Mutating a minibinder against RsmD

A phenylalanine sits in the C-terminal tail of the target, a large aromatic side chain in a neighbourhood rich in glutamates. The target is the 16S rRNA (guanine(966)-N(2))-methyltransferase RsmD from Mycoplasma phocimorsus, and the design is a 73-residue minibinder. Every structure and every outcome here is computed, and none is measured.

Target sequence: MIKIISGELRHRKLISHINKKIRPTQHRIREAIFNYLRFNENKKRFLDLFAGTGAMGIEAVSNGYEFVDFVEKGIDICNVIKQNIDLLKLKNVNLFCKDFLDYLYLTTETYSVIFIDPPYDDISAYNKSLNIIKNRSILEPEGIVIVETRRKKDINLDGYEILSEKNYGLTTIFYLTKSFNEI

Starting binder: MIEATIPYGDKKLILVYDPETKTHSLNGVQMPIIRLRKQLKEEAKKMTPAEQAGLVEARKAWQARVLEAYRAQ

The two are predicted to dock like this:
């Protein structure tokens, strides 16, 4: 059972799909991330790039992000996200049922926060996401990229500054921003 | 300690990162990196374009060294 932890939708329950290949962000980690983001003044647009159940993106809606975009490749999981959007009557959300590479190359949006949590053994997904986000200026100038990983030493952080690193057992959460390159 | 000194006018900014404690300071005052970045942007408004370019380059080099130290852990 997945429950919204904070914000306007606090305690609302999400419809979950029984798909053992989909692992939702842990309650503890989701709580920690949005505690960190409490002090982020820019709540314009949030990207849940590997949305899974959509818990992170929906938590962002609950915490006052003006726009939230979900990207999820799996059609069955996208149906679950859509059901939750309808159930909770979410506004200003978009669901993109496509691969993360396709989305990152096509999007014309910029984001104040981007959450990256692909399958933990898919090092290519982490590094391609970070590279494209940087090179296509998808992150707002003071935006934050949040990376959840169990393979922190394999993540290529070139062009990013580490705002914070938190460890939860084997899981590391990086809070990153683009390196200072303009006034 | 990973340090950068950025002069501007008759002042200077001294950036320090301590890889052992993973802490940052600006002119000897320890602070979270997000506050340090904010203060650098405010000080940059007082700089000439040439000084601003120097700040950008010095910070970029400093951050690359910070990341390198992070990877060595």
């Amino acid at each position: 059972m997945i429950k919204i932890i904070s914000g306007e939708l606090r305690h609302r329950k999400l419809i979950s799909h029984i798909n053992k290949k989909i692992r939702p962000t842990q309650h503890r980690i989701r709580e920690a991330i949005f505690n960190y983001l409490r002090f982020n003044e820019n709540k314009k647009r949030f990207l849940d790039l590997f949305a899974g159940t959509g818990a992170m993106g929906i938590e962002a809606v609950s915490n006052g992000y003006e726009f939230v975009d979900f990207v999820e490749k799996g059609i069955d999981i996208c149906n679950v996200i859509k059901q939750n959007i309808d159930l909770l009557k979410l506004k200003n959300v978009n669901l993109f049922c496509k691969d993360f590479l396709d989305y990152l190359y096509l999007t014309t949006e910029t984001y104040s926060v981007i959450f990256i949590d692909p399958p933990y053994d898919d090092i290519s997904a982490y590094n391609k996401s970070l590279n494209i986000i940087k090179n296509r200026s998808i992150l707002e100038p003071e935006g934050i990229v949040i990376v959840e990983t169990r393979r922190k030493k394999d993540i290529n952080l070139d062009g990013y500054e580490i705002l914070s690193e938190k460890n939860y057992g084997l899981t590391t959460i990086f809070y990153l921003t683009k390196s200072f390159n303009e006034i | 300690m990973i340090e950068a000194t950025i002069p501007y006018g008759d002042k200077k900014l001294i950036l320090v990162y301590d890889p052992e404690t993973k802490t940052h300071s600006l002119n000897g005052v320890q602070m979270p990196i997000i506050r340090l970045r904010k203060q650098l942007k405010e000080e940059a408004k007082k700089m000439t374009p040439a000084e601003q370019a120097g700040l950008v380059e010095a910070r970029k080099a400093w951050q690359a060294r910070v990341l390198e130290a992070y990877r060595a852990q």

A script chooses the mutations, all of them in the binder. Each variant is built on the running best, initially the starting design, and compared with it.

Annotation on Q63K, E68A and Y70R: probably a worse binder, by prediction. Together they make helix 2 more positive, adding two basic side chains and removing an acid. Neither the start nor this variant docks reliably, so there are no trustworthy contacts to explain the difference. The start remains the running best.

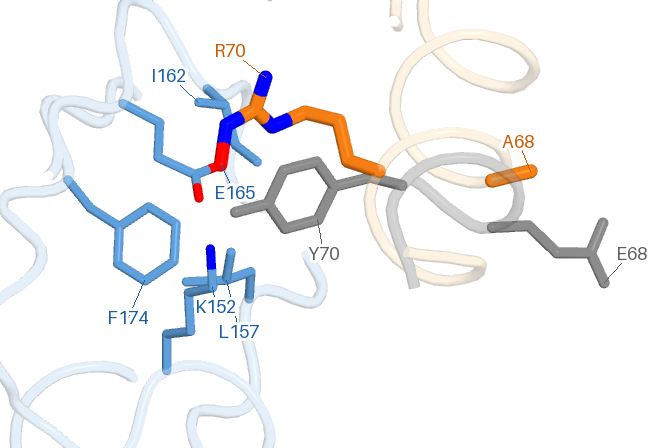
Y70R and E68A near target K152, L157, I162, E165 and F174, with old side chains in gray, new ones in orange and target residues in blue. These views use one predicted model apiece and draw its polar contacts as dashes; the discussion ignores those that don't recur across predictions.

Comment attached to K38P, K41Y and Q52L: the set seems to hurt predicted binding. Helix 1 loses two lysines, helix 2 trades an amide for leucine, and the binder's placement stays uncertain. Proline lacks the backbone NH that a helix uses for hydrogen bonding, which makes it a suspect, but its effect is not isolated.

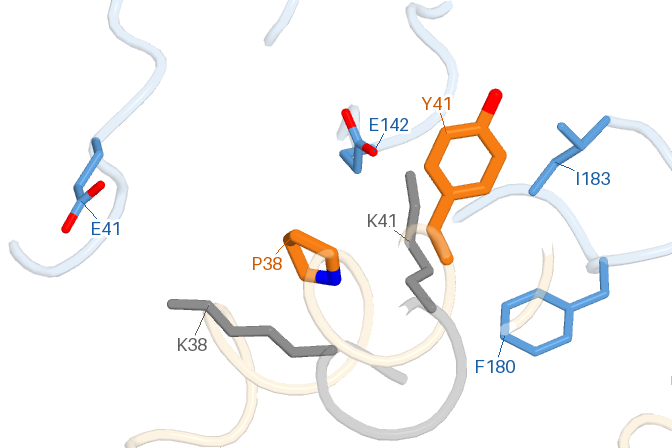
K41Y and K38P with target E41, E142, F180 and I183.

Summed up in a word, the prediction for R37E with R59M is worse. Each helix gives up an arginine, for an acid in helix 1 and a flexible hydrophobic chain in helix 2. Without a dependable complex, neither change can be tied to a target residue.

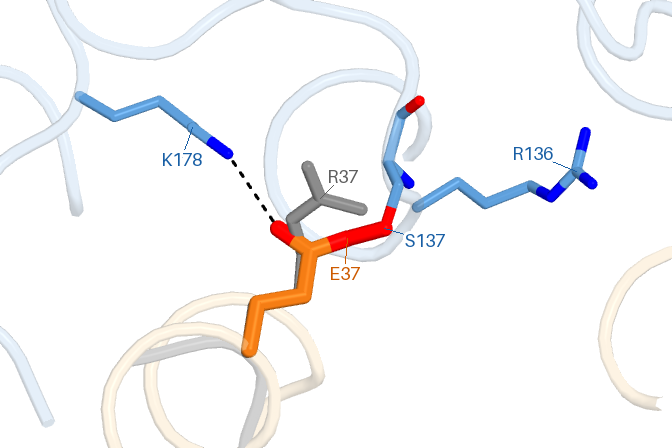
R37E with target R136, S137 and K178, the old binder laid onto the new pose.

Should the binder carry Q52T, L55D and Y70F, its affinity is expected to fall. All three lie in helix 2. Threonine and aspartate are poorer helix formers than the residues they replace, so the helix may suffer, though the docking is too doubtful to show any effect at the interface.

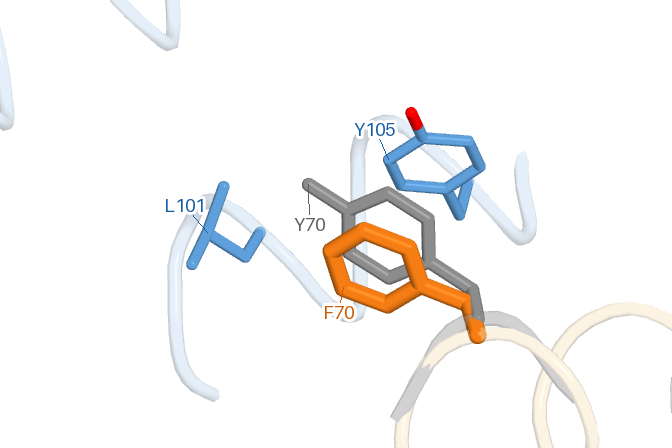
Y70F with target L101 and Y105, the old binder superposed on the new pose.

Given K38M and Y70H, modelled binding drops. Helix 1 loses a positive charge, and helix 2 takes a smaller, more polar ring. The binder still has no settled position on the target, and the cause stays open.

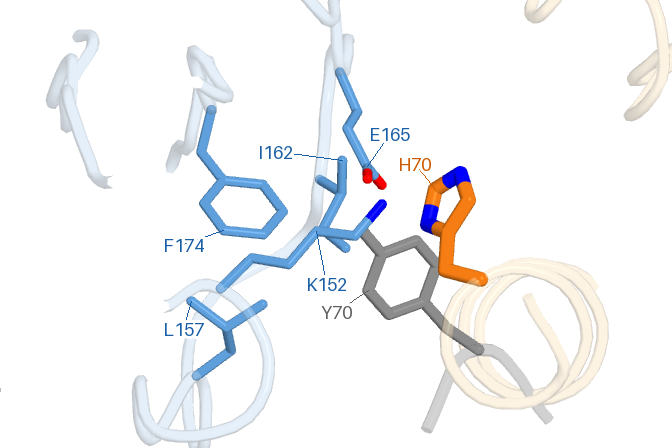
Y70H beside target K152, L157, I162, E165 and F174.

Annotation on K41Y alone: probably a worse binder, as computed. Replacing this helix 1 lysine with an aromatic ring is not enough to give the starting design a credible binding mode, and no contacts account for the decline.

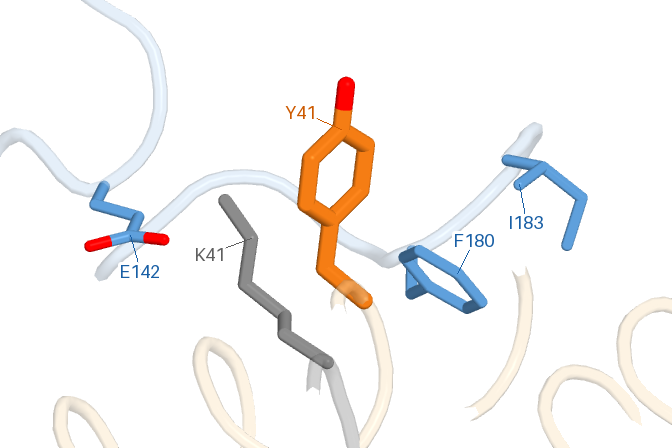
K41Y with target E142, F180 and I183.

Comment attached to Q63R and L67K: the pair seems to hurt modelled binding. They put two positive charges a turn apart on helix 2, at the cost of a leucine. The placement remains unreliable, and their separate effects are unknown.

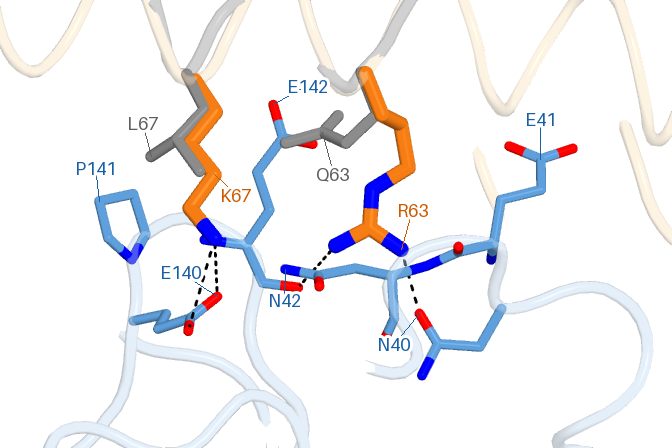
Q63R and L67K with target N40, E41, N42, E140, P141 and E142, the old binder laid onto the new pose.

In a word, K22R with R37I is predicted to be worse. The first keeps a positive charge on strand 3, while the second puts a branched hydrophobic residue in place of an arginine on helix 1. No convincing interface emerges to explain the result.

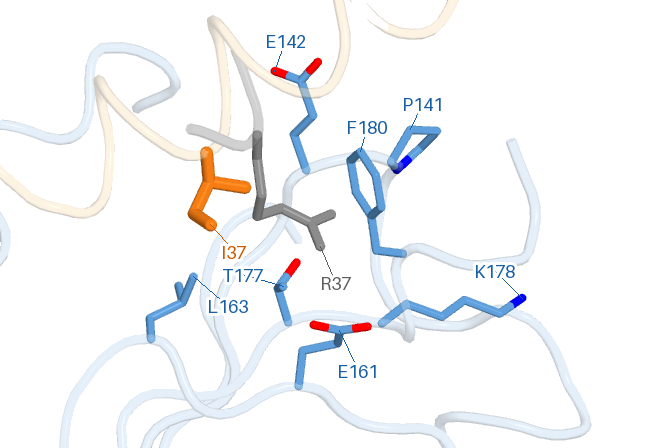
R37I among target E142, E161, L163, T177, K178 and F180.

Should the binder carry R37Q, Q52Y and R71E, its computed affinity falls. Helix 1 loses a charge, and helix 2 gains a ring near its start and a reversed charge near its end. A more negative binder might suit an acidic patch poorly, but the model cannot say where this one sits.

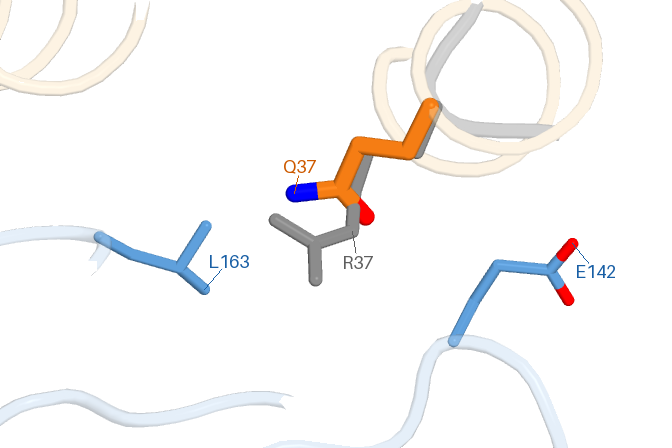
R37Q with target E142 and L163, the old binder superposed on the new pose.

Predicted binding, given R37K, L55F and L67P, drops. Lysine keeps the charge on helix 1, while helix 2 receives a bulky ring and a proline that could kink it. That is general chemistry only, since the complex is again poorly defined.

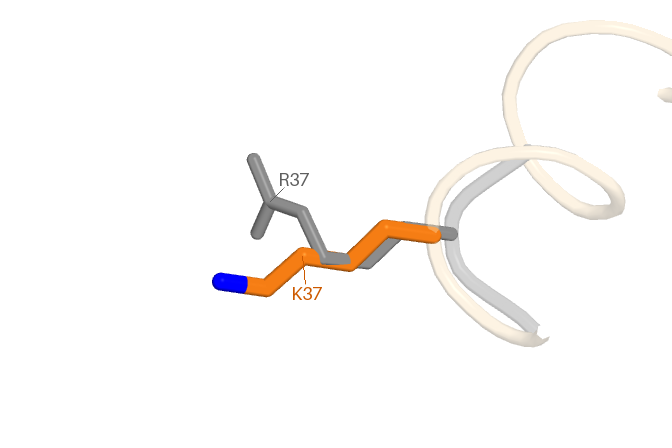
R37K, the old binder laid onto the new pose, with no target residue close enough to draw.

Annotation on L55Y, R59L and Y70F: probably a worse binder in the model. Helix 2 gains a ring at 55, loses a charge at 59 and sheds a hydroxyl at 70, with no reliable contacts to interpret. No mutation so far is kept.

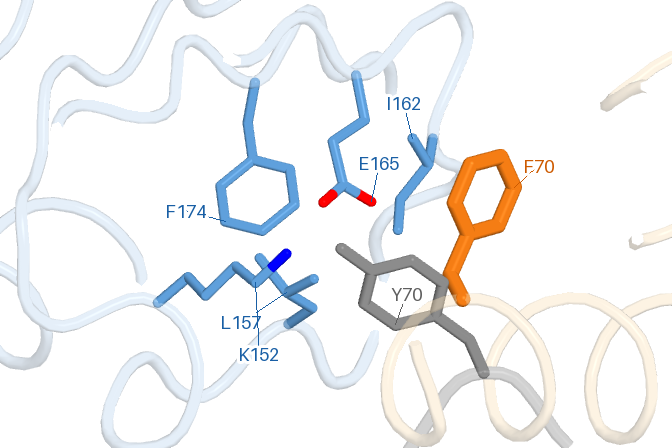
Y70F near target K152, L157, I162, E165 and F174.

Comment attached to R59Y: it seems to help predicted binding. The binder now takes a definite position, in which Y59 on helix 2 hydrogen-bonds to target E161 and rests against both E161 and F180. Tyrosine plausibly fits because it offers a hydroxyl to the carboxylate and a ring to the phenylalanine. The methionine and leucine tried here earlier offer neither, although both came with other mutations. This variant becomes the running best.

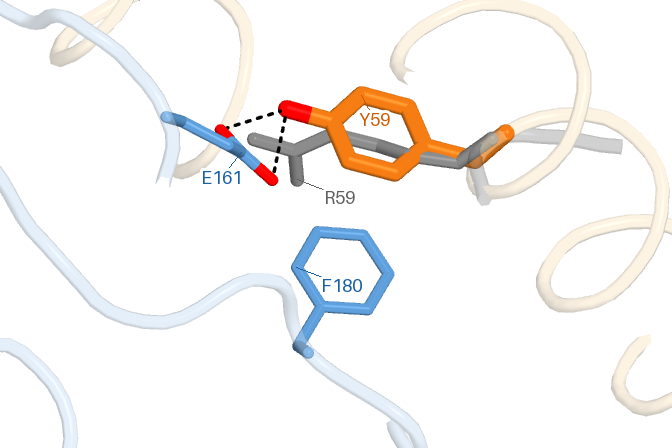
R59Y with target E161 and F180.

Summed up briefly, the prediction for K41Y with A44M is far better. On helix 1, K41 forms a salt bridge with target E142 and touches F180. Y41 gives up that bridge, lies against target E142, F180 and I183, and hydrogen-bonds to the backbone of N181. A44 reaches only target I183, whereas the longer M44 reaches F180 too.

The whole binder also shifts. Its R37 and K38 come against target E142, and its K45 against target I183. On helix 2, L67 leaves target L157, and Y70 loses its contact with target I162 and its hydrogen bond to E165. Covering the hydrophobic residues of the tail seems to outweigh those losses. The credit belongs to the pair: K41Y alone fared worse on the starting design, so any benefit from it may depend on Y59, M44 or both. Both mutations join the running best.

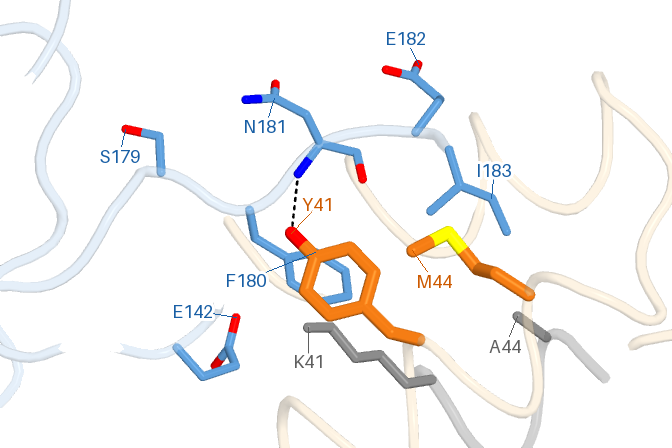
K41Y and A44M with target E142 and the stretch from S179 to I183.

Should the binder carry I34M, its affinity is predicted to fall. I34, early in helix 1, sits against target E142, I144 and L163. Methionine keeps E142 and L163 but exchanges I144 for T177. Further along the helix, R37 no longer lies snugly against target E142, and Y41 loses touch with E142 and I183. The longer, unbranched chain may seat the helix less well than compact isoleucine does. I34 stays.

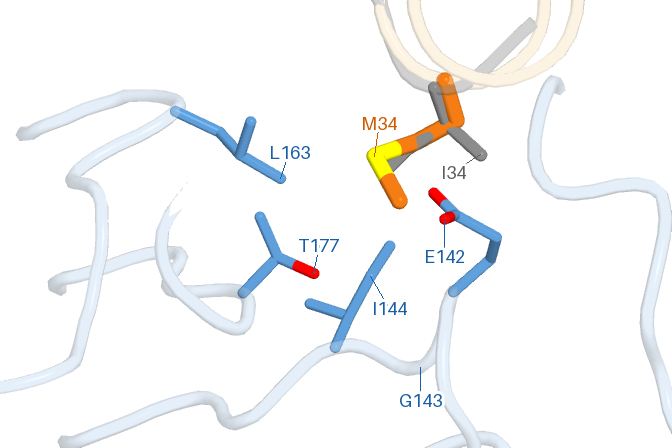
I34M with target E142, G143, I144, L163 and T177.

Given P32G, R37Q and Y59D, computed binding drops sharply, and the binder can no longer be placed with confidence. In the running best, the loop residue P32 only grazes target F39. R37 does much more, forming salt bridges with target E142 and E161, donating a hydrogen bond to the backbone of K178, and lying against E142, T177 and F180. Neutral glutamine cannot make those bridges. Aspartate at 59 removes the ring beside target F180 and would put a negative charge near E161. Either change could account for the loss, and glycine may loosen the loop as well. None of the three is kept.

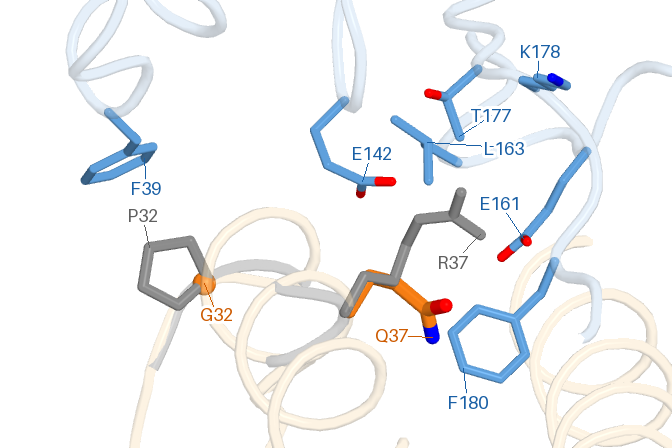
R37Q and P32G with target F39, E142, E161, K178 and F180, the variant laid onto the earlier design's pose.

Annotation on Y41R: probably a far worse binder, by prediction. Arginine still touches target E142 and F180, and it adds a salt bridge with E142. It loses the tyrosine's contact with I183 and its hydrogen bond to the backbone of N181. Elsewhere, binder R37, K45 and Q52 part from target T177, I183 and E182 respectively. This single mutation suggests that, in the present interface, holding the tail is worth much more at position 41 than pairing with a nearby acid. Y41 stays.

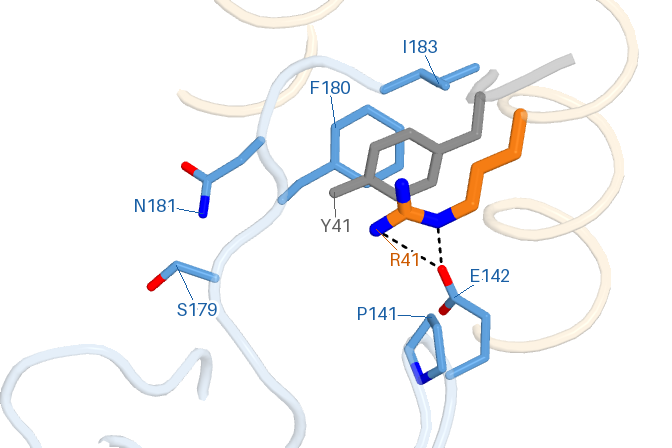
Y41R with target P141, E142, S179, F180, N181 and I183.

Comment attached to A53K, Q63R and Y70E: the set seems to help modelled binding. All three are on helix 2. Q63 already touches target E161 and hydrogen-bonds to it. R63 keeps the contact, makes a salt bridge with E161, and adds hydrogen bonds to the backbone of target I162 and L163. Before and after, position 53 only brushes target E182, and position 70 only brushes target L163.

The contacts point to R63, whose long side chain and guanidinium group can serve a carboxylate and a strand backbone at once. No variant isolates it, however, and Q63R fared worse when paired with L67K on the starting design. All three mutations enter the running best.

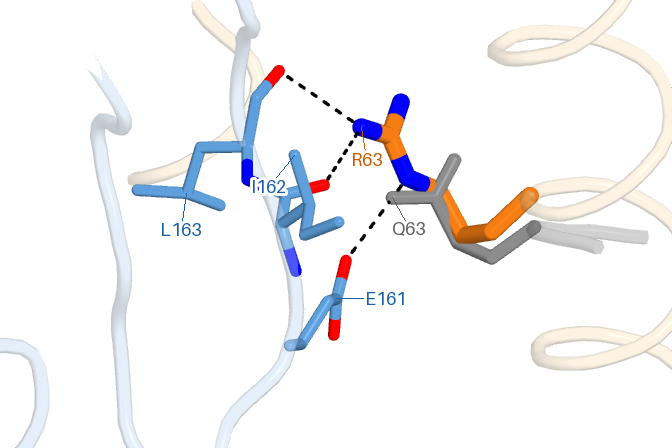
Q63R with target E161, I162 and L163.

Summed up briefly, R37Y with K45L is predicted to be far worse. The variant has no dependable docking. On helix 1, tyrosine cannot reproduce the salt bridges that R37 makes with target E142 and E161, and its rigid ring may miss the backbone of K178. K45 touches only target I183, a partner that leucine could in principle suit. Losing the arginine is therefore the likelier cause, though the two are not tested apart. Both mutations are dropped.

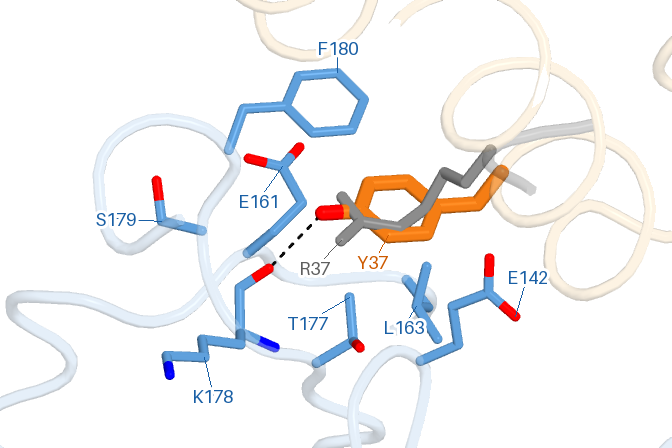
R37Y among target E142, E161, L163, T177, K178, S179 and F180.

The best design overall carries K41Y, A44M, A53K, R59Y, Q63R and Y70E. It is predicted to bind far better than the start, and its modelled interface is well defined.

Final binder: MIEATIPYGDKKLILVYDPETKTHSLNGVQMPIIRLRKQLYEEMKKMTPAEQKGLVEAYKAWRARVLEAERAQ

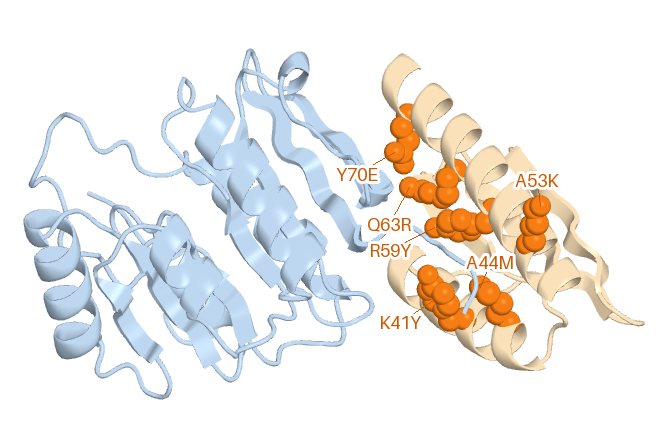
The whole final complex, with the target in pale blue, the binder in pale orange and the side chains that differ from the start as orange spheres.

The predictions favor a binder that surrounds target F180 with aromatic and hydrophobic side chains from both helices: L40, Y41 and M44 on helix 1, and L55, V56 and Y59 on helix 2. Positions 41 and 59 suit tyrosine, which adds a hydrogen bond to its packing, with the target's N181 backbone and E161 respectively. A long hydrophobic chain at 44, tested only together with Y41, extends the cover across target F180, E182 and I183. Binder Q52 and K60 hold the backbone of the same tail.

Around that centre, the predictions favor arginines placed to meet the target's glutamates. R37 spans E142 and E161, and R63 pairs with E161, each also hydrogen-bonding to target backbone, while R71 pairs with E165. Every variant that replaces R37 fares worse, though each carries other mutations too. Binder I33, I34 and L67 supply aliphatic contacts along the target strand at I162 and L163, with isoleucine preferred to methionine at 34.

The clearest thing to avoid, in these predictions, is trading the ring at 41 for arginine, even with a salt bridge on offer. Combined mutations also argue, less directly, against removing the arginine at 37, putting an acid at 59, or placing proline inside either helix.